# A minibinder against RNA 2',3'-cyclic phosphodiesterase

The starting design is a helical minibinder of 92 residues that rests mainly by its fourth helix on its target, the RNA 2',3'-cyclic phosphodiesterase from Eubacteriales. All structures and binding outcomes described here are computed predictions, not experimental measurements.

Target sequence: MRLFIGIDLPDKMKQNLFQLQSELRGYGVKGSWKAIENLHITLEFLGELESDAIPILTNSLSKVTSNHKPFNLSIKGLGAFPSLKKPNILWSALEENLILLHHLRDELHTELIKSGYNLEERPFKPHITLVSRPKLEAVDLAEFHTKKIGEFTVKDVVLFESRHIKGKLTYIDLFRVNLPLF

Starting binder sequence: SPSFFDSFEEAADEVLALADGDAKARLEKHFAEWKEIYVKVSKAGGGKVNALIAKINPVSLKMADVMLEVLEKAGDEEALDLVYEFVEEIYQ

Co-folded model of the target and the binder:
């Protein structure tokens, strides 16, 4: 099973990001577009694991999230990996409460290592992927740097399975845990 | 549990078995360099890991570019999606 842990987005944020993807297409941007239903923030990539990993992952996820309250994020602007000069990935940036988002991810990462997962130490650069291997020939994207997309509250964390169903990339919610209000 | 790099190595082996001609030779070259660095990553502790990740990531991206070229020619949309997931993770 290909597994990752992430934050799912509310439908309104997915619609706003799909509108951004449509605007980028209208500017002549081409590439492999992330499907609207698959728009998300990745916290931890787990790779290929056996199904017996699921109880350990769900216990670790529940333990970590019990220490984190809901918090707001803003989605704003356009960025690229490695850069807008020669991008491999175009993404929308996150703002506000990034310290809280980093604490949630870093605590999750530490807990998974304690549980016996062999995870490498990697930087965490939170983002929402819009399109992979974009073609930007003669396209000016400057107006998108400061474009406000929306705001939402992070209320839960999800263990996803990444699977192709009838040739379509699908993210299956295996486990969803709410951040406690108090 | 397999690491990200172990999963990437497995995917590269599968694509290499599919590759031919110039693309195979280029993937073999980058993969040999990648494996040499990965041995050091797998043995590293503490603060040395980040410096080694900075060395392996550019090679991983060169490998991924050839893998995507092979998979685009083959028309394997599922494998293309998998390699895009690895590319995103490399940039994190």
């Amino acid at each position: 099973m290909r597994l990752f842990i992430g934050i799912d987005l509310p439908d309104k944020m997915k619609q706003n990001l799909f509108q951004l993807q449509s605007e980028l297409r209208g500017y002549g941007v081409k590439g492999s577009w992330k499907a609207i239903e698959n728009l998300h923030i990745t916290l931890e990539f787990l790779g290929e694991l056996e199904s017996d990993a699921i109880p350990i992952l769900t216990n670790s996820l529940s333990k970590v999230t019990s220490n984190h309250k809901p918090f707001n994020l803003s989605i704003k602007g356009l960025g690229a990996f490695p850069s807008l000069k020669k991008p491999n990935i175009l993404w929308s940036a996150l703002e506000e409460n990034l310290i809280l988002l980093h604490h949630l991810r870093d605590e999750l990462h530490t807990e998974l290592i304690k549980s016996g997962y062999n995870l490498e130490e990697r930087p965490f650069k939170p983002h929402i992927t819009l399109v992979s291997r974009p073609k930007l020939e003669a396209v000016d994207l400057a107006e998108f740097h400061t474009k406000k997309i929306g705001e939402f509250t992070v209320k839960d964390v999800v263990l996803f399975e990444s699977r192709h169903i009838k040739g379509k990339l699908t993210y299956i919610d295996l486990f969803r845990v709410n951040l406690p209000l108090f | 549990s397999p690491s990200f790099f172990d999963s990437f190595e497995e995917a590269a082996d599968e694509v290499l078995a599919l590759a031919d001609g110039d693309a195979k030779a280029r993937l073999e070259k980058h993969f040999a360099e990648w494996k040499e660095i990965y041995v050091k990553v797998s043995k590293a502790g503490g603060g040395k890991v980040n410096a080694l990740i900075a060395k392996i990531n550019p090679v991983s991206l060169k490998m991924a570019d050839v893998m995507l070229e092979v998979l685009e020619k083959a028309g394997d949309e599922e494998a293309l999606d998998l390699v895009y997931e690895f590319v995103e993770e490399i940039y994190q």

Along the binder's fourth helix, Asp81 hydrogen-bonds to target His164, Glu85 forms a salt bridge with target Arg2, and Glu88 hydrogen-bonds to target His127 and Thr129. Binder Tyr84 lies against target Ser32, Ser132 and Arg133, and binder Tyr91 against target Phe81, Pro82 and Asn88. The third helix also reaches target Arg133, while the binder's amino-terminal end meets target Phe45, Tyr117 and Glu120.

Each design makes one substitution in the incumbent, the best binder so far, and is compared with it.

## Around target Arg2 and the binder's amino terminus

The first design has threonine in place of Glu85, and it is inferior by the score. The glutamate pairs with target Arg2 and hydrogen-bonds to target Ser162, whereas the short, neutral threonine only grazes target Arg2 and Phe45. Losing these polar bonds probably explains the decline, and Glu85 stays.

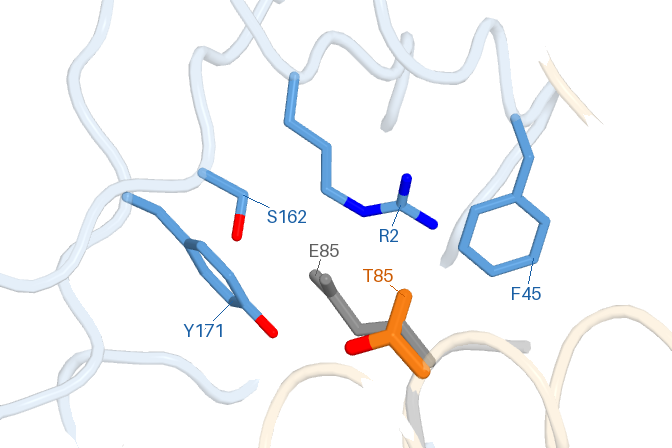
Threonine in place of binder Glu85 near target Arg2, Phe45 and Ser162, with the old side chain gray, the new one orange and target residues blue. Only one of the repeated predictions is pictured each time, with dashes for its possible hydrogen bonds; only those that persist from model to model count as bonds in the text.

With glutamine in place of Ser1, the design is about level with the incumbent. The longer side chain keeps the contact with target Tyr117 and adds target Leu49. Elsewhere, binder Phe4 gains contact with target Arg122, while the backbone of binder Ile90 loses its hydrogen bond to that residue. The exchange brings no evident benefit, so serine is retained.

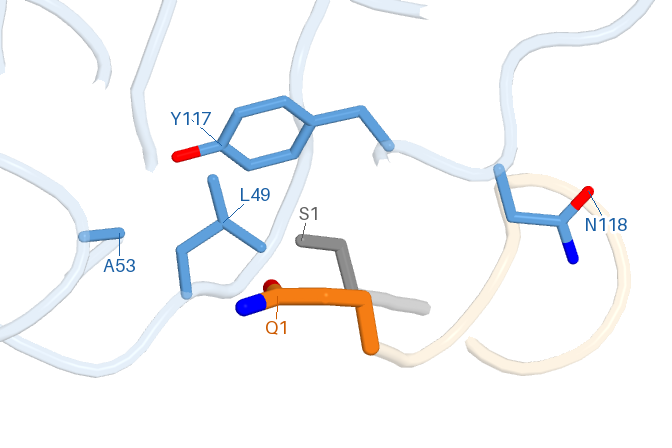
Glutamine in place of binder Ser1, with target Leu49, Tyr117 and Asn118.

Glutamate in place of Ser7 outperforms the incumbent in silico by a wide margin. On the first helix, the serine only brushes target Gly47 and Glu48. The glutamate forms a salt bridge with target Arg2, rests on Gly47 and hydrogen-bonds to the backbone of Glu48, gains that appear to outweigh the nearby negative charge of Glu48 itself.

Other contacts follow: binder Asp65 pairs with target Arg133, binder Glu85 settles against target Arg2, and binder Gln92 hydrogen-bonds to the backbone of target Thr42. The design with Glu7 becomes the incumbent.

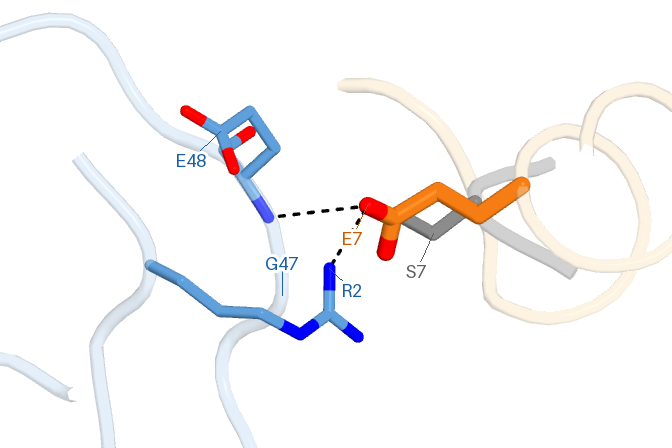
Glutamate in place of binder Ser7, with target Arg2, Gly47 and Glu48.

## The third helix near target Glu121

Lysine in place of Asn50 leaves the score essentially unchanged. Neither residue holds a lasting contact with the target from this third-helix position, so the added charge has no steady partner there.

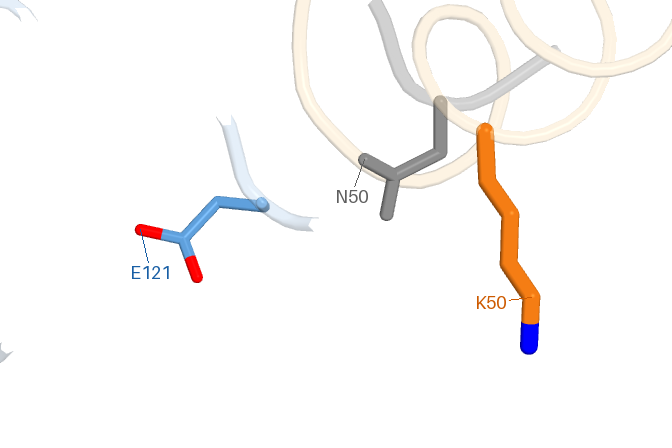
Lysine in place of binder Asn50, with target Glu121.

Arginine in place of Asn50 also performs on a par with the incumbent. Like lysine, it fails to engage the target consistently, which suggests that placing a positive charge in the general neighborhood of an acid is not enough. Asn50 remains.

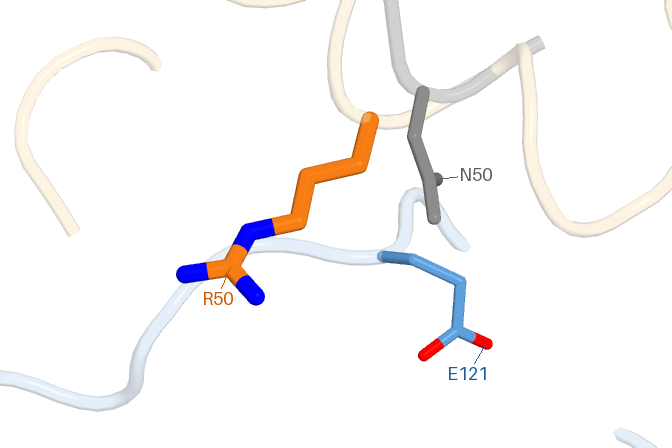
Arginine in place of binder Asn50, with target Glu121.

## The ends of the fourth helix

A design with valine in place of Ile90 roughly ties with the incumbent. The isoleucine now has only marginal contact with target Arg122. With valine, the backbone hydrogen-bonds to that arginine, and binder Asn57 bonds to it too. These additions yield no predicted advantage, and Ile90 is kept.

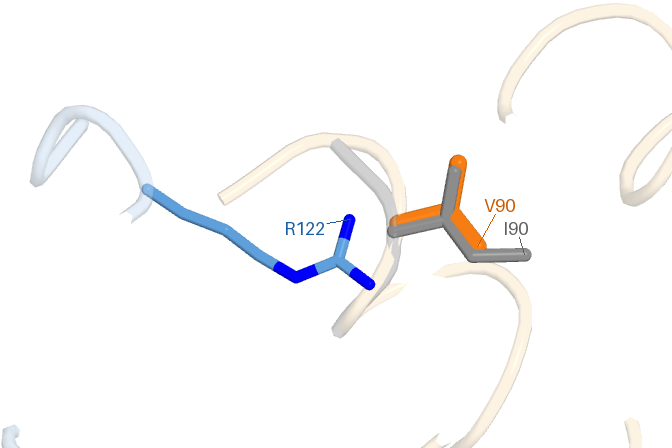
Valine in place of binder Ile90, with target Arg122.

Valine in place of Tyr91 is far inferior by the score. Both side chains lie against target Phe81, Pro82 and Asn88, but the hydrogen bond to Asn88 disappears, as does one from the binder backbone to target Lys125. Packing shifts elsewhere too: binder Val87 gains target Asn88, for example, while binder Glu88 loses target Phe45. A small aliphatic group probably cannot replace the broad ring and hydroxyl of tyrosine, which stays.

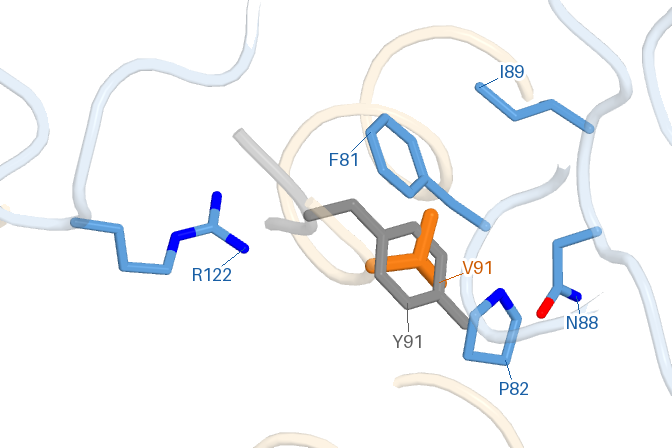
Valine in place of binder Tyr91, with target Phe81, Pro82, Asn88 and Ile89.

With arginine in place of Glu78, at the other end of the helix, the design underperforms severely in silico. Either residue leans on target His164, so the local contact does not explain the result. Binder Glu7, Asp65 and Tyr84 lose contacts with target Gly47, Arg133 and Ser32, respectively, suggesting that the charge reversal may disturb how the whole binder sits. Glu78 is retained.

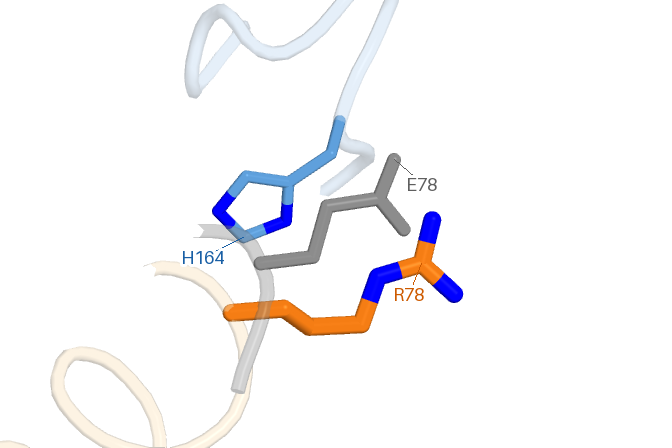
Arginine in place of binder Glu78, with target His164.

## The target loop from Glu120 to Arg122

Tyrosine in place of Ile53 is much inferior to the incumbent by the score. On the third helix, the isoleucine just reaches target Glu120, whereas the tyrosine presses against target Glu121 and Arg122. Meanwhile, binder Asp65 loses its salt bridge to target Arg133, and binder Gln92 its bond to target Thr42. The bulky ring may win local contact at the expense of the overall fit, and it is not carried forward.

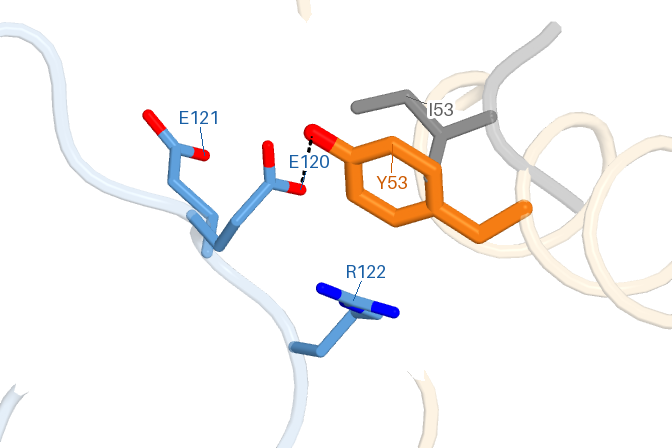
Tyrosine in place of binder Ile53, with target Glu120, Glu121 and Arg122.

Arginine in place of Val49, one helical turn away, is superior by the score. The valine has no stable contact with the target, but the arginine forms a salt bridge with target Glu120. Its length and charge probably both matter. The comparison with position 50 is instructive, since the same side chain helps only where it reaches a partner. Arg49 joins Glu7 in the incumbent.

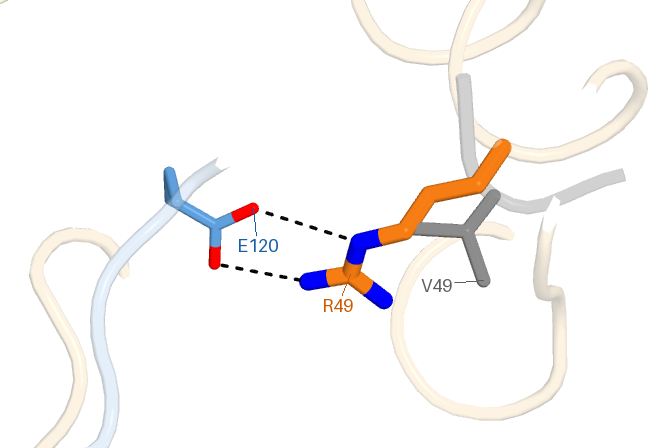
Arginine in place of binder Val49, with target Glu120.

## The target's strands and Asn118

Lysine in place of Glu85 underperforms heavily in silico. It preserves the packing against target Phe45 but gives up both packing and salt bridge with target Arg2. The links from binder Asp65 to target Arg133 and from binder Gln92 to target Thr42 also go. Read alongside the threonine design, this suggests that removing the negative charge beside Arg2 is costly and reversing it more so. Glu85 stays.

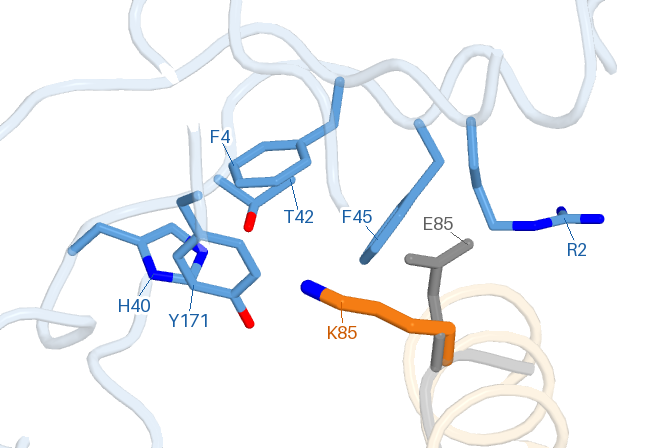
Lysine in place of binder Glu85, with target Arg2, Thr42 and Phe45.

The design with methionine in place of Ser3 is far inferior by the score. In the amino-terminal loop, the serine lightly touches target Asn118, while methionine finds no regular partner. Binder Ser1 loses its hydrogen bond to the Asn118 backbone, and binder Phe5 and Leu82 lose their packing with target Glu120 and Arg2, respectively. The larger, nonpolar residue may unsettle the loop, and serine is kept.

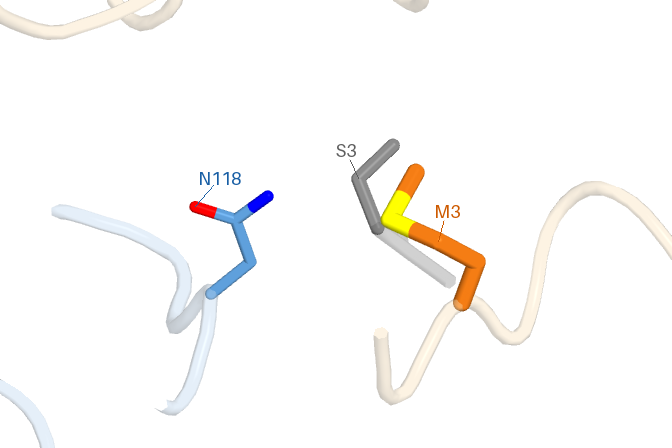
Methionine in place of binder Ser3, with target Asn118.

Glutamate in place of Asp81 underperforms the incumbent in silico by a large margin. Both acids fit against target His164 and Leu169, but only aspartate hydrogen-bonds to the histidine. Among other shifts, binder Ser1 and Gln92 lose their bonds to the target backbone. Because the charge is unchanged, the likely cause is geometry: an extra methylene group can carry the carboxylate out of bonding position. Asp81 remains.

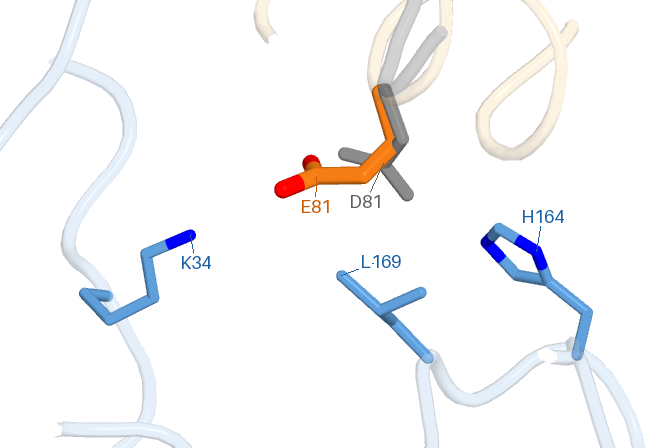
Glutamate in place of binder Asp81, with target Lys34, His164 and Leu169.

## The third helix beside target Arg122 and Arg133

With aspartate in place of Asn57, the design outperforms the incumbent in silico. The asparagine only skims target Arg122, whereas aspartate, similar in size but negatively charged, forms a salt bridge with it. Binder Ile53 also closes onto target Glu120 and Arg122.

The new charge pair seems to outweigh the losses, which include the packing of binder Glu85 against target Arg2 and the bridge from binder Asp65 to target Arg133. That bridge therefore looks dispensable, and its loss alone is unlikely to explain the earlier declines. Asp57 is carried forward with Glu7 and Arg49.

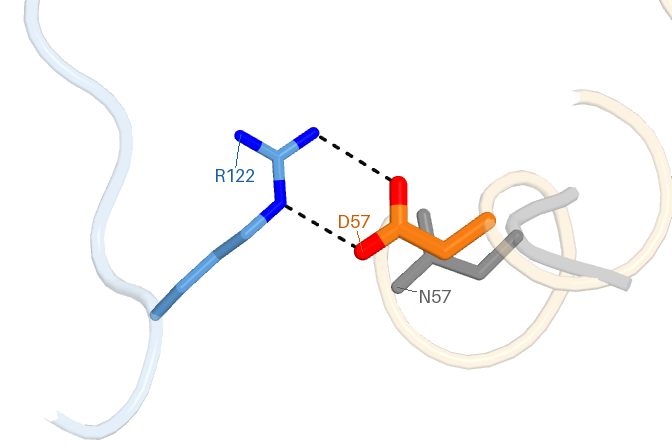
Aspartate in place of binder Asn57, with target Arg122.

Valine in place of Leu68 scores about the same as the incumbent. The smaller side chain still rests against target Arg133, which is apparently sufficient, although binder Tyr91 loses contact with target Ile89 and binder Gln92 loses a hydrogen bond to target Arg105. Leu68 is retained.

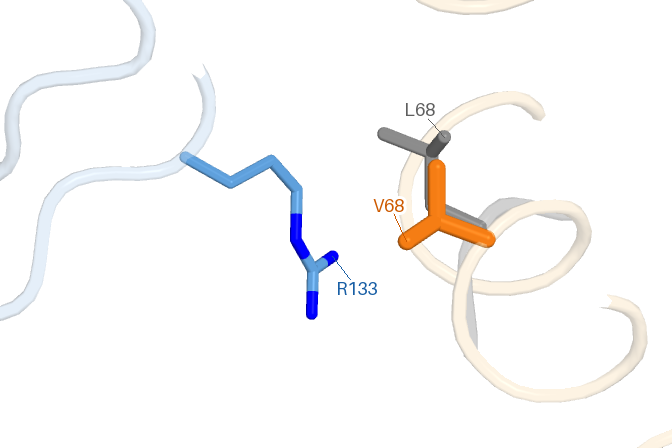
Valine in place of binder Leu68, with target Arg133.

## The amino-terminal loop and first helix

Histidine in place of Pro2 makes no appreciable difference in silico. Proline has a glancing contact with target Glu48, and histidine adds only a similarly faint one with target Asn118. Binder Glu7 is no longer close to the charge of Glu48, but the backbone of binder Ser1 loses its bond to Asn118. These effects may cancel, and proline stays.

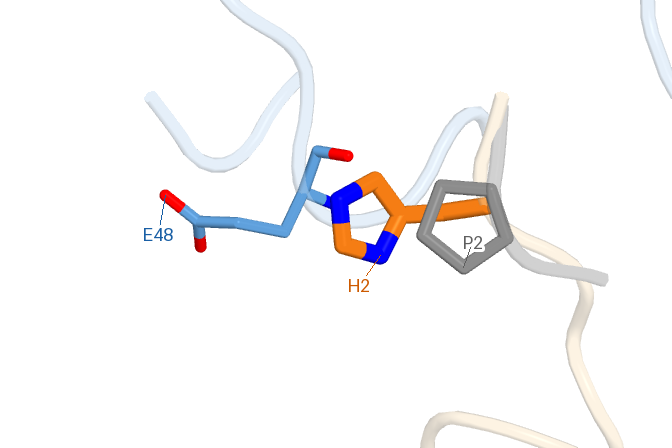
Histidine in place of binder Pro2, with target Glu48.

A design with lysine in place of Leu18 is comparable to the incumbent by the score. Neither side chain makes sustained contact with the target from this part of the first helix, which probably explains the tolerance. The substitution is not adopted.

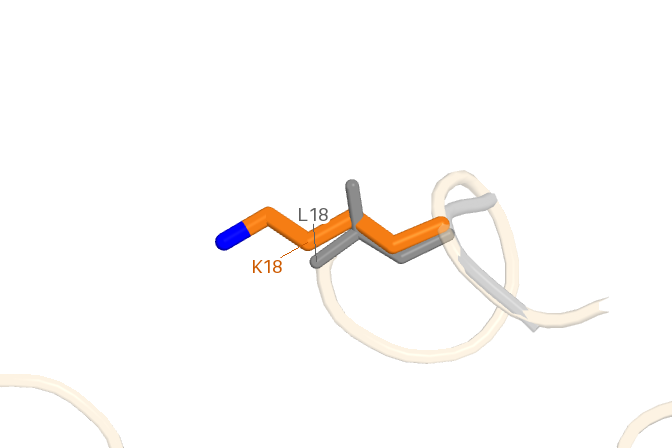
Lysine in place of binder Leu18, with no target residue near enough to be drawn.

Tyrosine in place of Ser1 roughly matches the incumbent in silico. The backbone hydrogen bond to target Asn118 persists, and the ring adds packing against target Leu49, Gly116 and Tyr117. As with glutamine, extra contact brings no clear gain, perhaps because a chain end is too mobile to profit from it. Ser1 is kept.

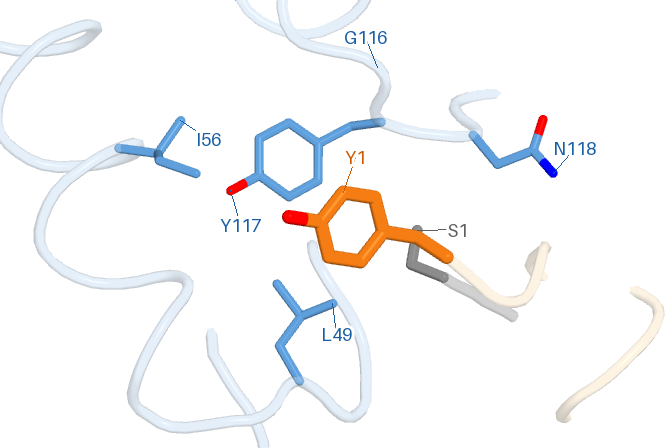
Tyrosine in place of binder Ser1, with target Leu49, Gly116, Tyr117 and Asn118.

## The interface as a whole

The best design of the series has glutamate in place of Ser7, arginine in place of Val49 and aspartate in place of Asn57. It is far superior to the starting design by the score, and its interface is predicted with confidence.

Final binder sequence: SPSFFDEFEEAADEVLALADGDAKARLEKHFAEWKEIYVKVSKAGGGKRNALIAKIDPVSLKMADVMLEVLEKAGDEEALDLVYEFVEEIYQ

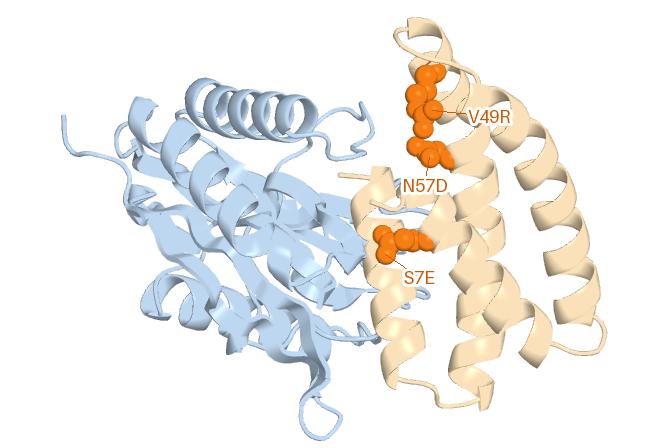
The whole final complex, with the target pale blue, the binder pale orange and the side chains that differ from the start as orange spheres.

Against this target, the predictions favor charged side chains placed within reach of a specific partner: glutamates at binder positions 7 and 85 for target Arg2, arginine at 49 for target Glu120, and aspartate at 57 for target Arg122. On the fourth helix they favor Glu78 and the short acid Asp81 beside target His164, and the ring and hydroxyl of Tyr91 against target Phe81, Pro82 and Asn88. Binder Tyr84 and Glu88 also make extensive modelled contacts, although no substitution tests them.

The predictions disfavor a positive charge at binder position 78 or 85, a short neutral residue at 85, a longer acid at 81, a small side chain at 91, and added bulk at 3 or 53. The substitutions tried at positions 1, 2, 18, 50, 68 and 90 change little. Added contact alone does not improve predicted binding in this series, whereas each substitution that does improve it forms its own salt bridge with the target.